Client: My target is 3-octaprenyl-4-hydroxybenzoate carboxy-lyase from a Kiritimatiellaceae bacterium, possibly just one domain of it.

Target sequence: MNLVLALTGASGSYVAKSIMKKSKWPITLIASKMGRMVYEQEVDNFSWLEENADQVWKDSDLSATVSSGSVPTVGMVVVPCSANTLGKVSHGIADSLVSRAVHCHLKERRKVVLCIREAPWSSITAKNASLFSEAGGIVMPVSPPYYMGKGRKPDEIKVSEMLDFYADHVLSLFGQEADQTWEDVRKWGNK

Starting nanobody: QVQLVESGGGSVQAGGSLRLSCAASGSDIDSYAMAWFRQAPGKGREGVAVIAFSSAYADAVKGRFTISQDNAKNTLYLQMNSLKPEDTAMYYCAAARGYRSRRSLLLPSTLDYWGQGTQVTVSS

Here is the predicted structure of the unmutated complex.
């Protein structure tokens, strides 16, 4: 079974690369045009994600089988998740492949994680996140804790390290064993 | 159900250029991975170029051919420069919805929809 990895037009695209590198499961990749563009601005050539995915779909392909409940998946990660995508999926709007797949995962009671980087939050964003959580989804802001640095000062920690830690946590929500756990990091940070 | 119609084929001398077009109808090509294939007489179809989120090319045409698409016109293009007699073939436009890898789209079995072809003849 594949893990579904979806990119929408928002900041935080490195996490998608980190998940692709770390995932034990084959990846079904979905990307919007804007998701590809932001990834290329922030990370590197999108072709690397294309080449490492087991299956690839464009977000505009509304007939893709990944949006069918009869196709089993490990679950779905939307990273980065735009505020627009959060709003759509929180209100049952399924007008793209990503939003259709999110809806399918919710109705099949499969795990779906939305990785939101937006800050600050409007009350609209907060209400949408609450609605999505109530529907059985997981809203996971891209905000790894400072103690992941294990006693190092902020200027000693690369942003990629923080995002790799976040990606490990995302994968742990689907049952993949992480290189580090919250407990390991918490214990280290209390020294 | 996308329908694909190629045009722009013809005869040209070695070293010349041609631009093939593939007009699509019934669906937006933006929803597909698109490809050009060719078939020389007595041979199987071989992948020439693909475009999905990014492009890939068969080794034989790298640096000489460029695949592109214009989503507003719903049209796929193949710009063929520095043509050689071995480029003589029937050229086909093809499309796939989902795919395993960009390079796998150079294999004919991975494409779901095909055009009728346009002939390219390159004389010495």
């Amino acid at each position: 079974m594949n893990l579904v990895l979806a990119l929408t037009g928002a900041s935080g695209s490195y996490v998608a690369k980190s998940i692709m590198k770390k995932s034990k499961w084959p990846i079904t990749l979905i990307a919007s045009k804007m998701g590809r563009m932001v990834y290329e601005q922030e990370v590197d050539n999108f072709s690397w994600l294309e080449e490492n995915a087991d299956q690839v779909w464009k977000d505009s392909d509304l007939s893709a089988t990944v949006s069918s409940g009869s196709v089993p998946t490990v679950g779905m990660v939307v990273v980065p998740c735009s505020a627009n995508t959060l709003g759509k999926v929180s209100h049952g709007i399924a007008d793209s492949l990503v939003s259709r797949a999110v809806h399918c995962h919710l109705k099949e009671r499969r795990k779906v994680v939305l990785c939101i980087r937006e800050a600050p939050w409007s009350s609209i964003t907060a209400k949408n996140a609450s609605l999505f959580s109530e529907a059985g989804g997981i809203v996971m802001p891209v905000s790894p804790p400072y103690y992941m640095g294990k006693g190092r000062k902020p200027d000693e920690i690369k942003v990629s390290e923080m995002l790799d830690f976040y990606a490990d946590h995302v994968l742990s929500l689907f049952g993949q064993e992480a290189d580090q756990t919250w407990e390991d990091v918490r214990k280290w940070g209390n020294k | 159900q996308v329908q694909l119609v190629e045009s722009g084929g013809g005869s040209v001398q070695a070293g010349g250029s041609l631009r093939l077009s593939c007009a699509a109808s019934g669906s937006d090509i933006d929803s597909y991975a698109m490809a050009w294939f060719r078939q020389a007489p007595g041979k199987g179809r071989e992948g020439v170029a693909v475009i999905a989120f990014s492009s890939a090319y068969a080794d034989a045409v790298k640096g000489r051919f460029t695949i592109s698409q214009d989503n507003a016109k719903n049209t796929l293009y193949l710009q063929m420069n520095s043509l050689k007699p071995e480029d003589t073939a029937m050229y086909y436009c093809a499309a796939a919805r989902g795919y395993r890898s960009r390079r796998s789209l150079l294999l004919p079995s991975t494409l779901d929809y095909w055009g009728q072809g346009t002939q390219v003849t390159v004389s010495s």

Where is the site?

Consultant: It centers on the target's helical E50 and E51, strand residues V56 and W57, and the loop from K58 to S63. Numbering runs sequentially along each chain, without an antibody scheme. All structures and binding outcomes here are computed, and none has been measured.

Client: Each mutant builds on the current lead, initially the starting nanobody. How does R100Y in CDR3 change affinity?

Consultant: It probably lowers it. Arginine forms a salt bridge with target D54 and a hydrogen bond to its backbone. Tyrosine only grazes that region, so losing the charge pair likely matters.

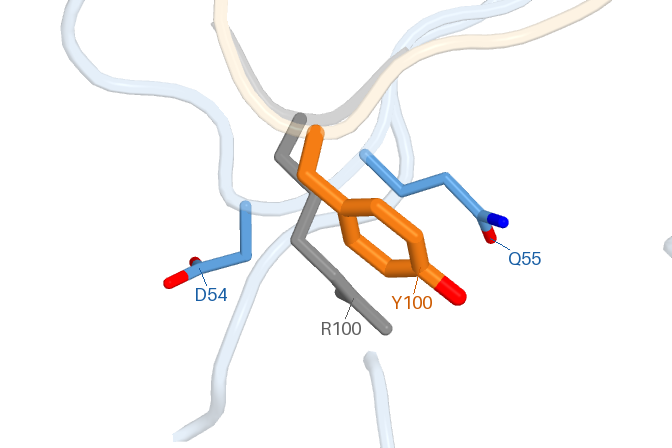
R100Y near target D54 and Q55, with the old side chain gray, the new one orange and target residues blue. In every panel, a dashed line is a polar contact in that particular model; the discussion ignores those that don't recur across predictions.

Client: In what direction, if any, would Y32E in CDR1 with G98W in CDR3 move binding?

Consultant: Downward, by prediction. Binder position 32 keeps its backbone hydrogen bond to target K58, and the tryptophan adds packing against target Q55 and W57. However, binder S54 loses its backbone bond to target E50. Neither mutation can be blamed alone.

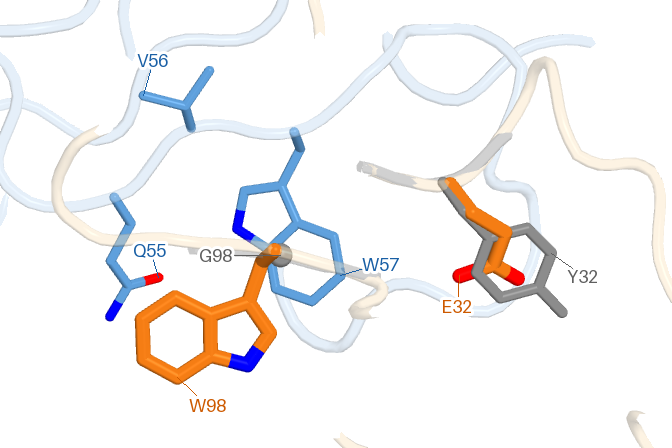
G98W and Y32E, with target Q55, V56 and W57.

Client: Is the Y99D mutant, in CDR3, a weaker or stronger partner?

Consultant: Much weaker, the modelling suggests. Tyrosine hydrogen-bonds to target E50, rests against target V56 and pairs backbones with it. With aspartate, no reliable binding arrangement emerges. Plausibly, it removes the ring's packing while bringing negative charge near a glutamate.

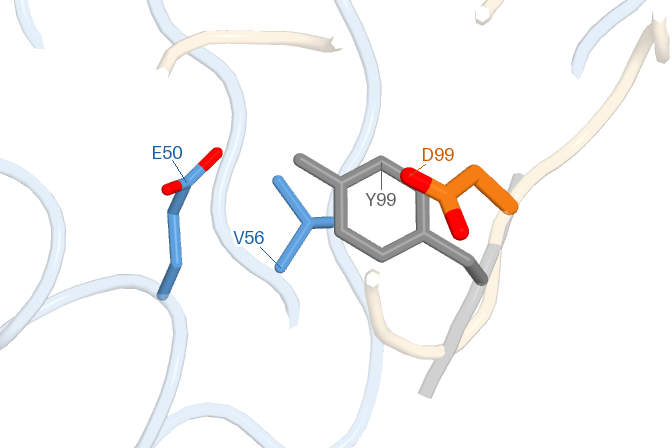
Y99D beside target E50 and V56.

Client: So if I introduce F53Y in CDR2, does binding go down?

Consultant: No, it is predicted to rise greatly. Phenylalanine already nestles among target A31, R36, F46, E50, V56 and K58. Tyrosine keeps that packing, extends it to W57, and adds hydrogen bonds to the target backbone at A31, W57 and D59. Its hydroxyl seems to satisfy polar groups that phenylalanine cannot. Binder D30 and S31 also gain bonds to the target's loop. This becomes the current lead.

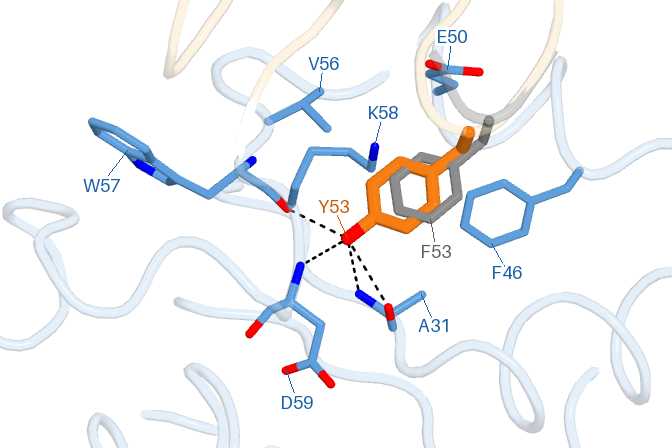
F53Y among target A31, F46, E50, V56, W57, K58 and D59.

Client: What happens to binding when CDR1 carries S31D?

Consultant: It probably deteriorates sharply. Serine hydrogen-bonds with target S60 and lies against target D61. Aspartate still bonds to S60, but the original backbone-mediated bonds and the D61 contact disappear, and binder D30 loses a bond to S60. An acid may be unwelcome so near D61.

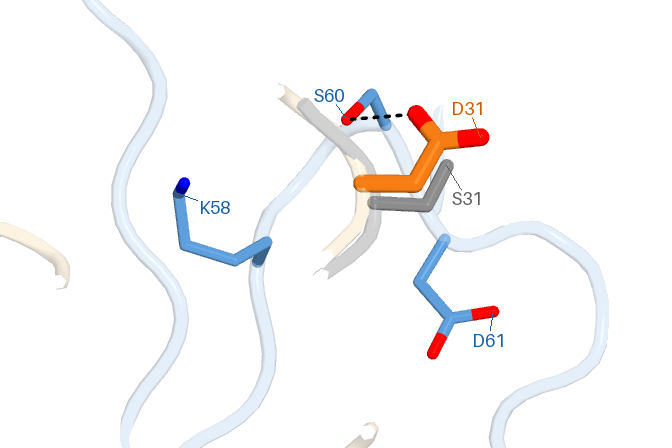
S31D with target K58, S60 and D61.

Client: How do Y99R and R102Y together, both in CDR3, change affinity?

Consultant: They probably lower it a great deal. R99 retains the backbone pairing with target V56 but loses tyrosine's packing and its bond to target E50. Y102 still lies against target E50 and E51, without arginine's salt bridge to E51. The effects cannot be separated, though the result fits a need for the ring at binder position 99.

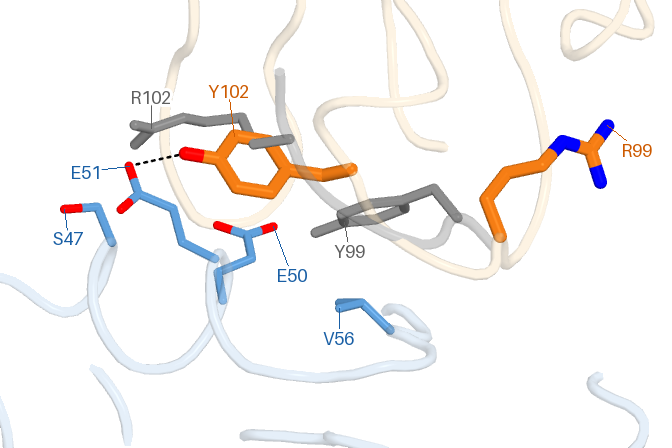
Y99R and R102Y with target S47, E50, E51 and V56.

Client: Which way, if any, would S54A in CDR2 move binding?

Consultant: Steeply downward, in the predictions. Serine touches target S47 and hydrogen-bonds to target E50 through both backbone and side chain. Alanine hardly reaches E50. The hydroxyl appears to hold this turn in place, and a new salt bridge from binder R102 to E50 does not compensate.

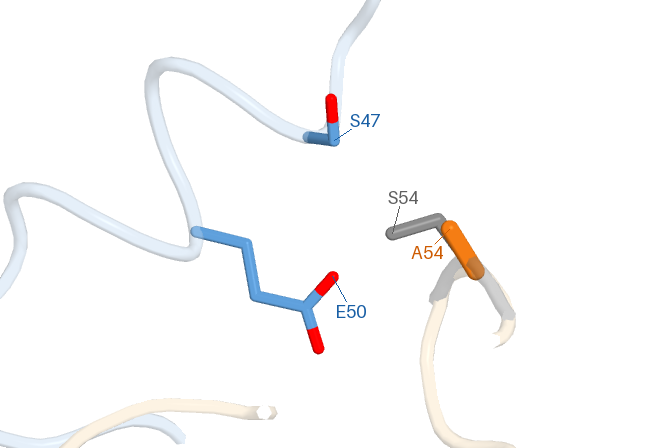
S54A beside target S47 and E50.

Client: Is the S101N mutant, in CDR3, a weaker or stronger partner?

Consultant: Apparently neither, as modelled. Serine only skims target E50 and E51, and asparagine only skims E51, so exchanging these polar residues probably has little to disturb. The current lead stays.

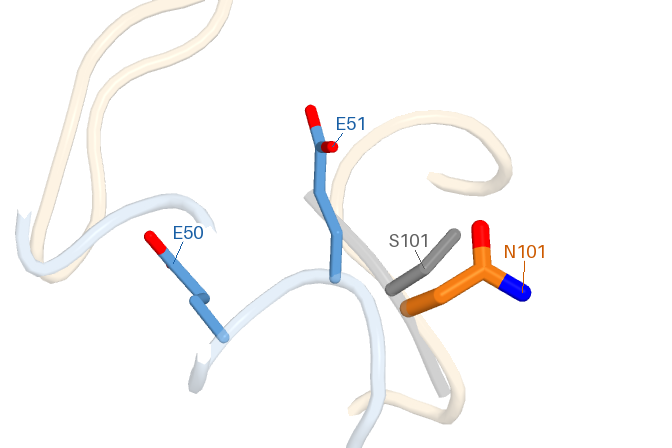
S101N near target E50 and E51.

Client: So if I introduce Y53E, does binding go down?

Consultant: Yes, it is expected to drop. Glutamate makes a salt bridge with target R36 and keeps some packing. It gives up tyrosine's bonds to the target backbone at A31, W57 and D59, along with contact with V56. A charge pair seems a poor substitute for filling this pocket.

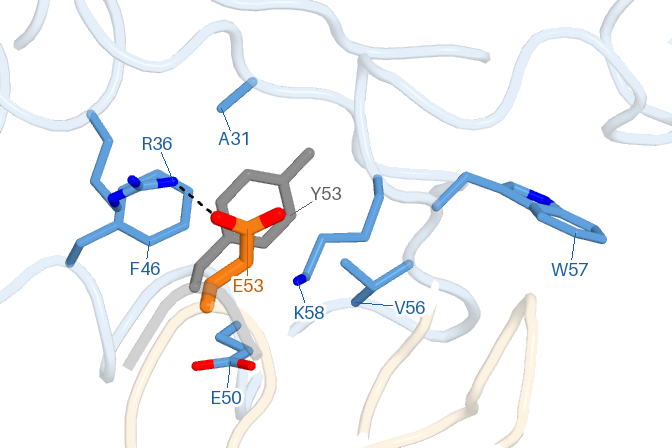
Y53E among target A31, R36, F46, E50, V56, W57 and K58.

Client: What happens to binding when CDR2 carries A52H and S54T?

Consultant: It probably worsens substantially. Histidine reaches target V56, W57 and K58, where alanine made little contact, and threonine preserves serine's bonds to target E50. Yet binder S31 and Y32 lose their hydrogen bonds to target S60 and K58. The added bulk may displace CDR1, though either mutation could be responsible.

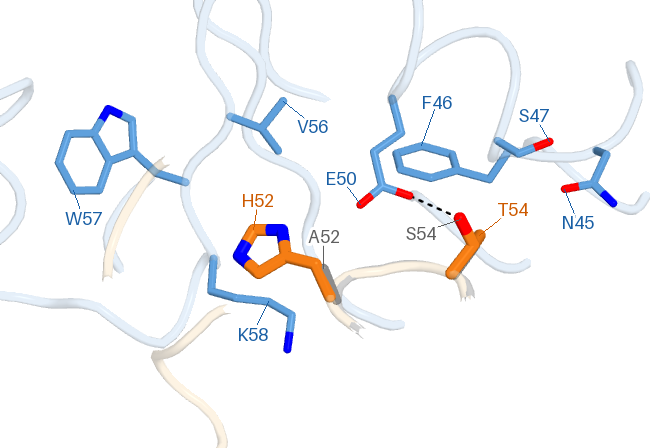
S54T and A52H with target N45, F46, S47, E50, V56, W57 and K58.

Client: How does S101R change affinity?

Consultant: It probably leaves it about the same. Arginine leans on target E51 more than serine does, but forms no salt bridge. As with asparagine, the position seems tolerant, and the current lead is kept.

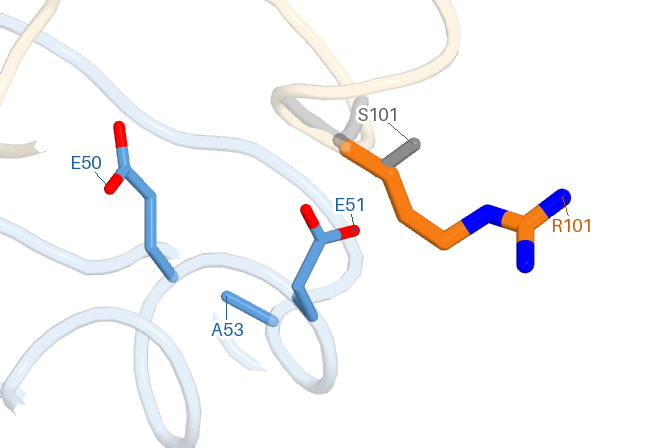
S101R near target E50, E51 and A53.

Client: In what direction, if any, would R102L move binding?

Consultant: Upward, by prediction. Leucine gives up the salt bridge to target E51 but still packs against target E50 and E51. Binder S101 now meets E51, and binder S54 bonds to the backbone of target S47. Perhaps a compact nonpolar side chain lets its neighbors settle against the helix, while an exposed salt bridge is worth little. This is now the current lead.

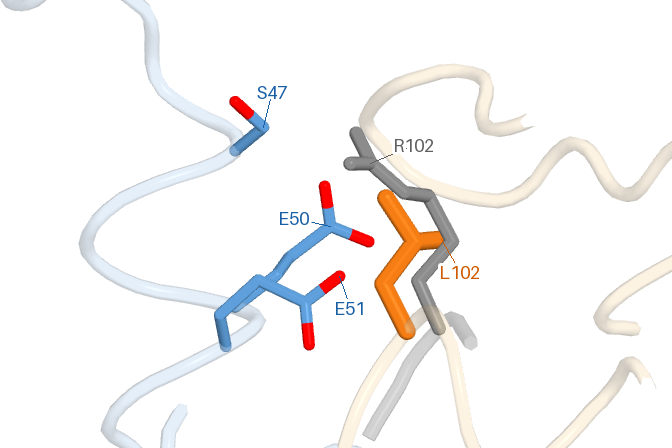
R102L with target S47, E50 and E51.

Client: Is the L107N mutant, in CDR3, a weaker or stronger partner?

Consultant: Neither, going by the predictions. Both leucine and asparagine lack any lasting contact with the target, which likely explains the indifference. The mutation is not carried forward.

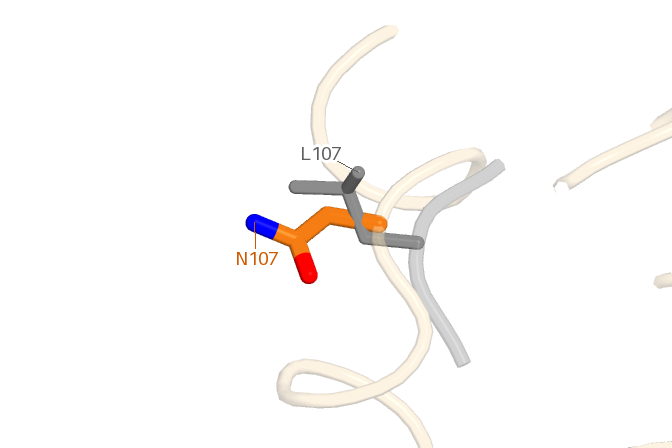
L107N, with no target residue near enough to draw.

Client: So if I introduce A52G in CDR2 and R103S in CDR3, does binding go down?

Consultant: No, it is predicted to go up. Glycine, like alanine, scarcely meets the target. Serine keeps arginine's backbone bond to target E51 and replaces its packing with a side-chain hydrogen bond. Binder Y99 regains packing against target E50, and binder L102 shifts from E51 toward target S47. Smaller residues may allow a closer fit, but the credit belongs to the pair. Both enter the current lead.

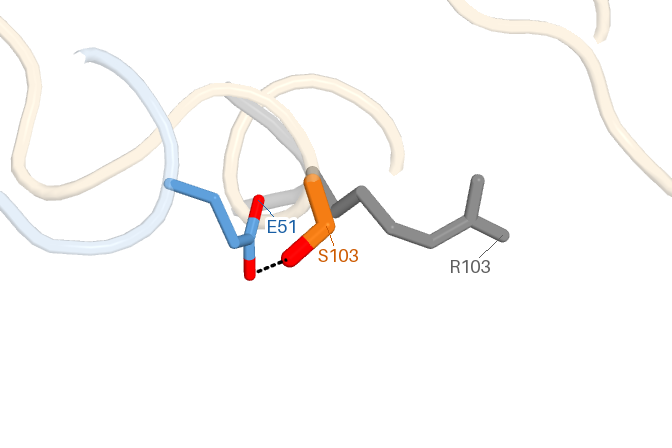
R103S beside target E51.

Client: What happens to binding when the binder carries Y53F and L102R?

Consultant: It probably deteriorates greatly. Phenylalanine loses the hydroxyl's bonds to the target backbone. Arginine restores the salt bridge with target E51 but loses leucine's contact with target S47 and its backbone pairing with E50. Binder D30 also loses its bonds to target S60. This agrees with the earlier single mutations, although it does not apportion the loss.

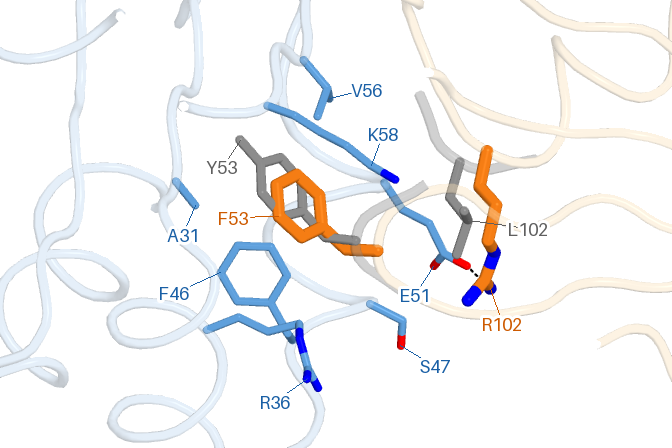
Y53F and L102R with target A31, R36, F46, S47, E51, V56 and K58.

Client: Which design comes out best overall?

Consultant: The one carrying A52G, F53Y, R102L and R103S. It has a confidently modelled interface and is predicted to bind far better than the starting nanobody.

Final sequence: QVQLVESGGGSVQAGGSLRLSCAASGSDIDSYAMAWFRQAPGKGREGVAVIGYSSAYADAVKGRFTISQDNAKNTLYLQMNSLKPEDTAMYYCAAARGYRSLSSLLLPSTLDYWGQGTQVTVSS

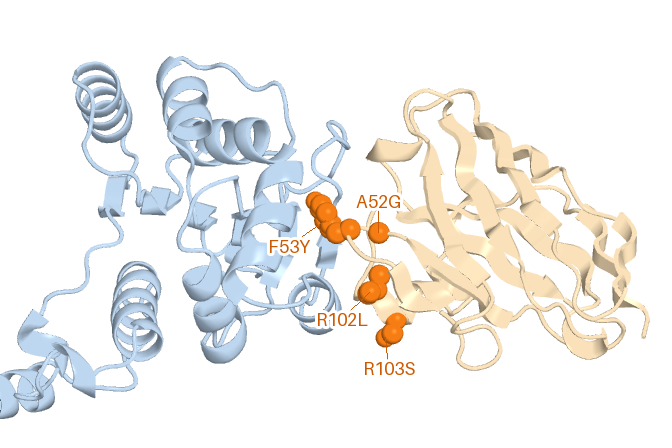
The final complex, with the target pale blue, the binder pale orange and side chains that differ from the start as orange spheres.

Client: What does this target want from a binder?

Consultant: The predictions favor tyrosine at binder position 53, with its ring filling the pocket by target F46 and V56 and its hydroxyl bonding to the backbone. They favor another tyrosine at 99, bridging target E50 and V56. Serines suit 31 and 54, hydrogen-bonding to target S60 and E50, and arginine suits 100, near target D54.

Along the target's helix, they prefer leucine at binder 102 and, as a pair, serine at 103 with glycine at 52. Binder positions 101 and 107 tolerate the substitutions tried.

They disfavor acids at binder 31, 53 and 99, and removing the hydroxyl at 53 or 54. The bulkier paired mutants involving 52 or 98 also fare worse despite new contacts. Although the site is acidic, well-placed hydroxyls and close packing appear to serve it better than extra positive charge.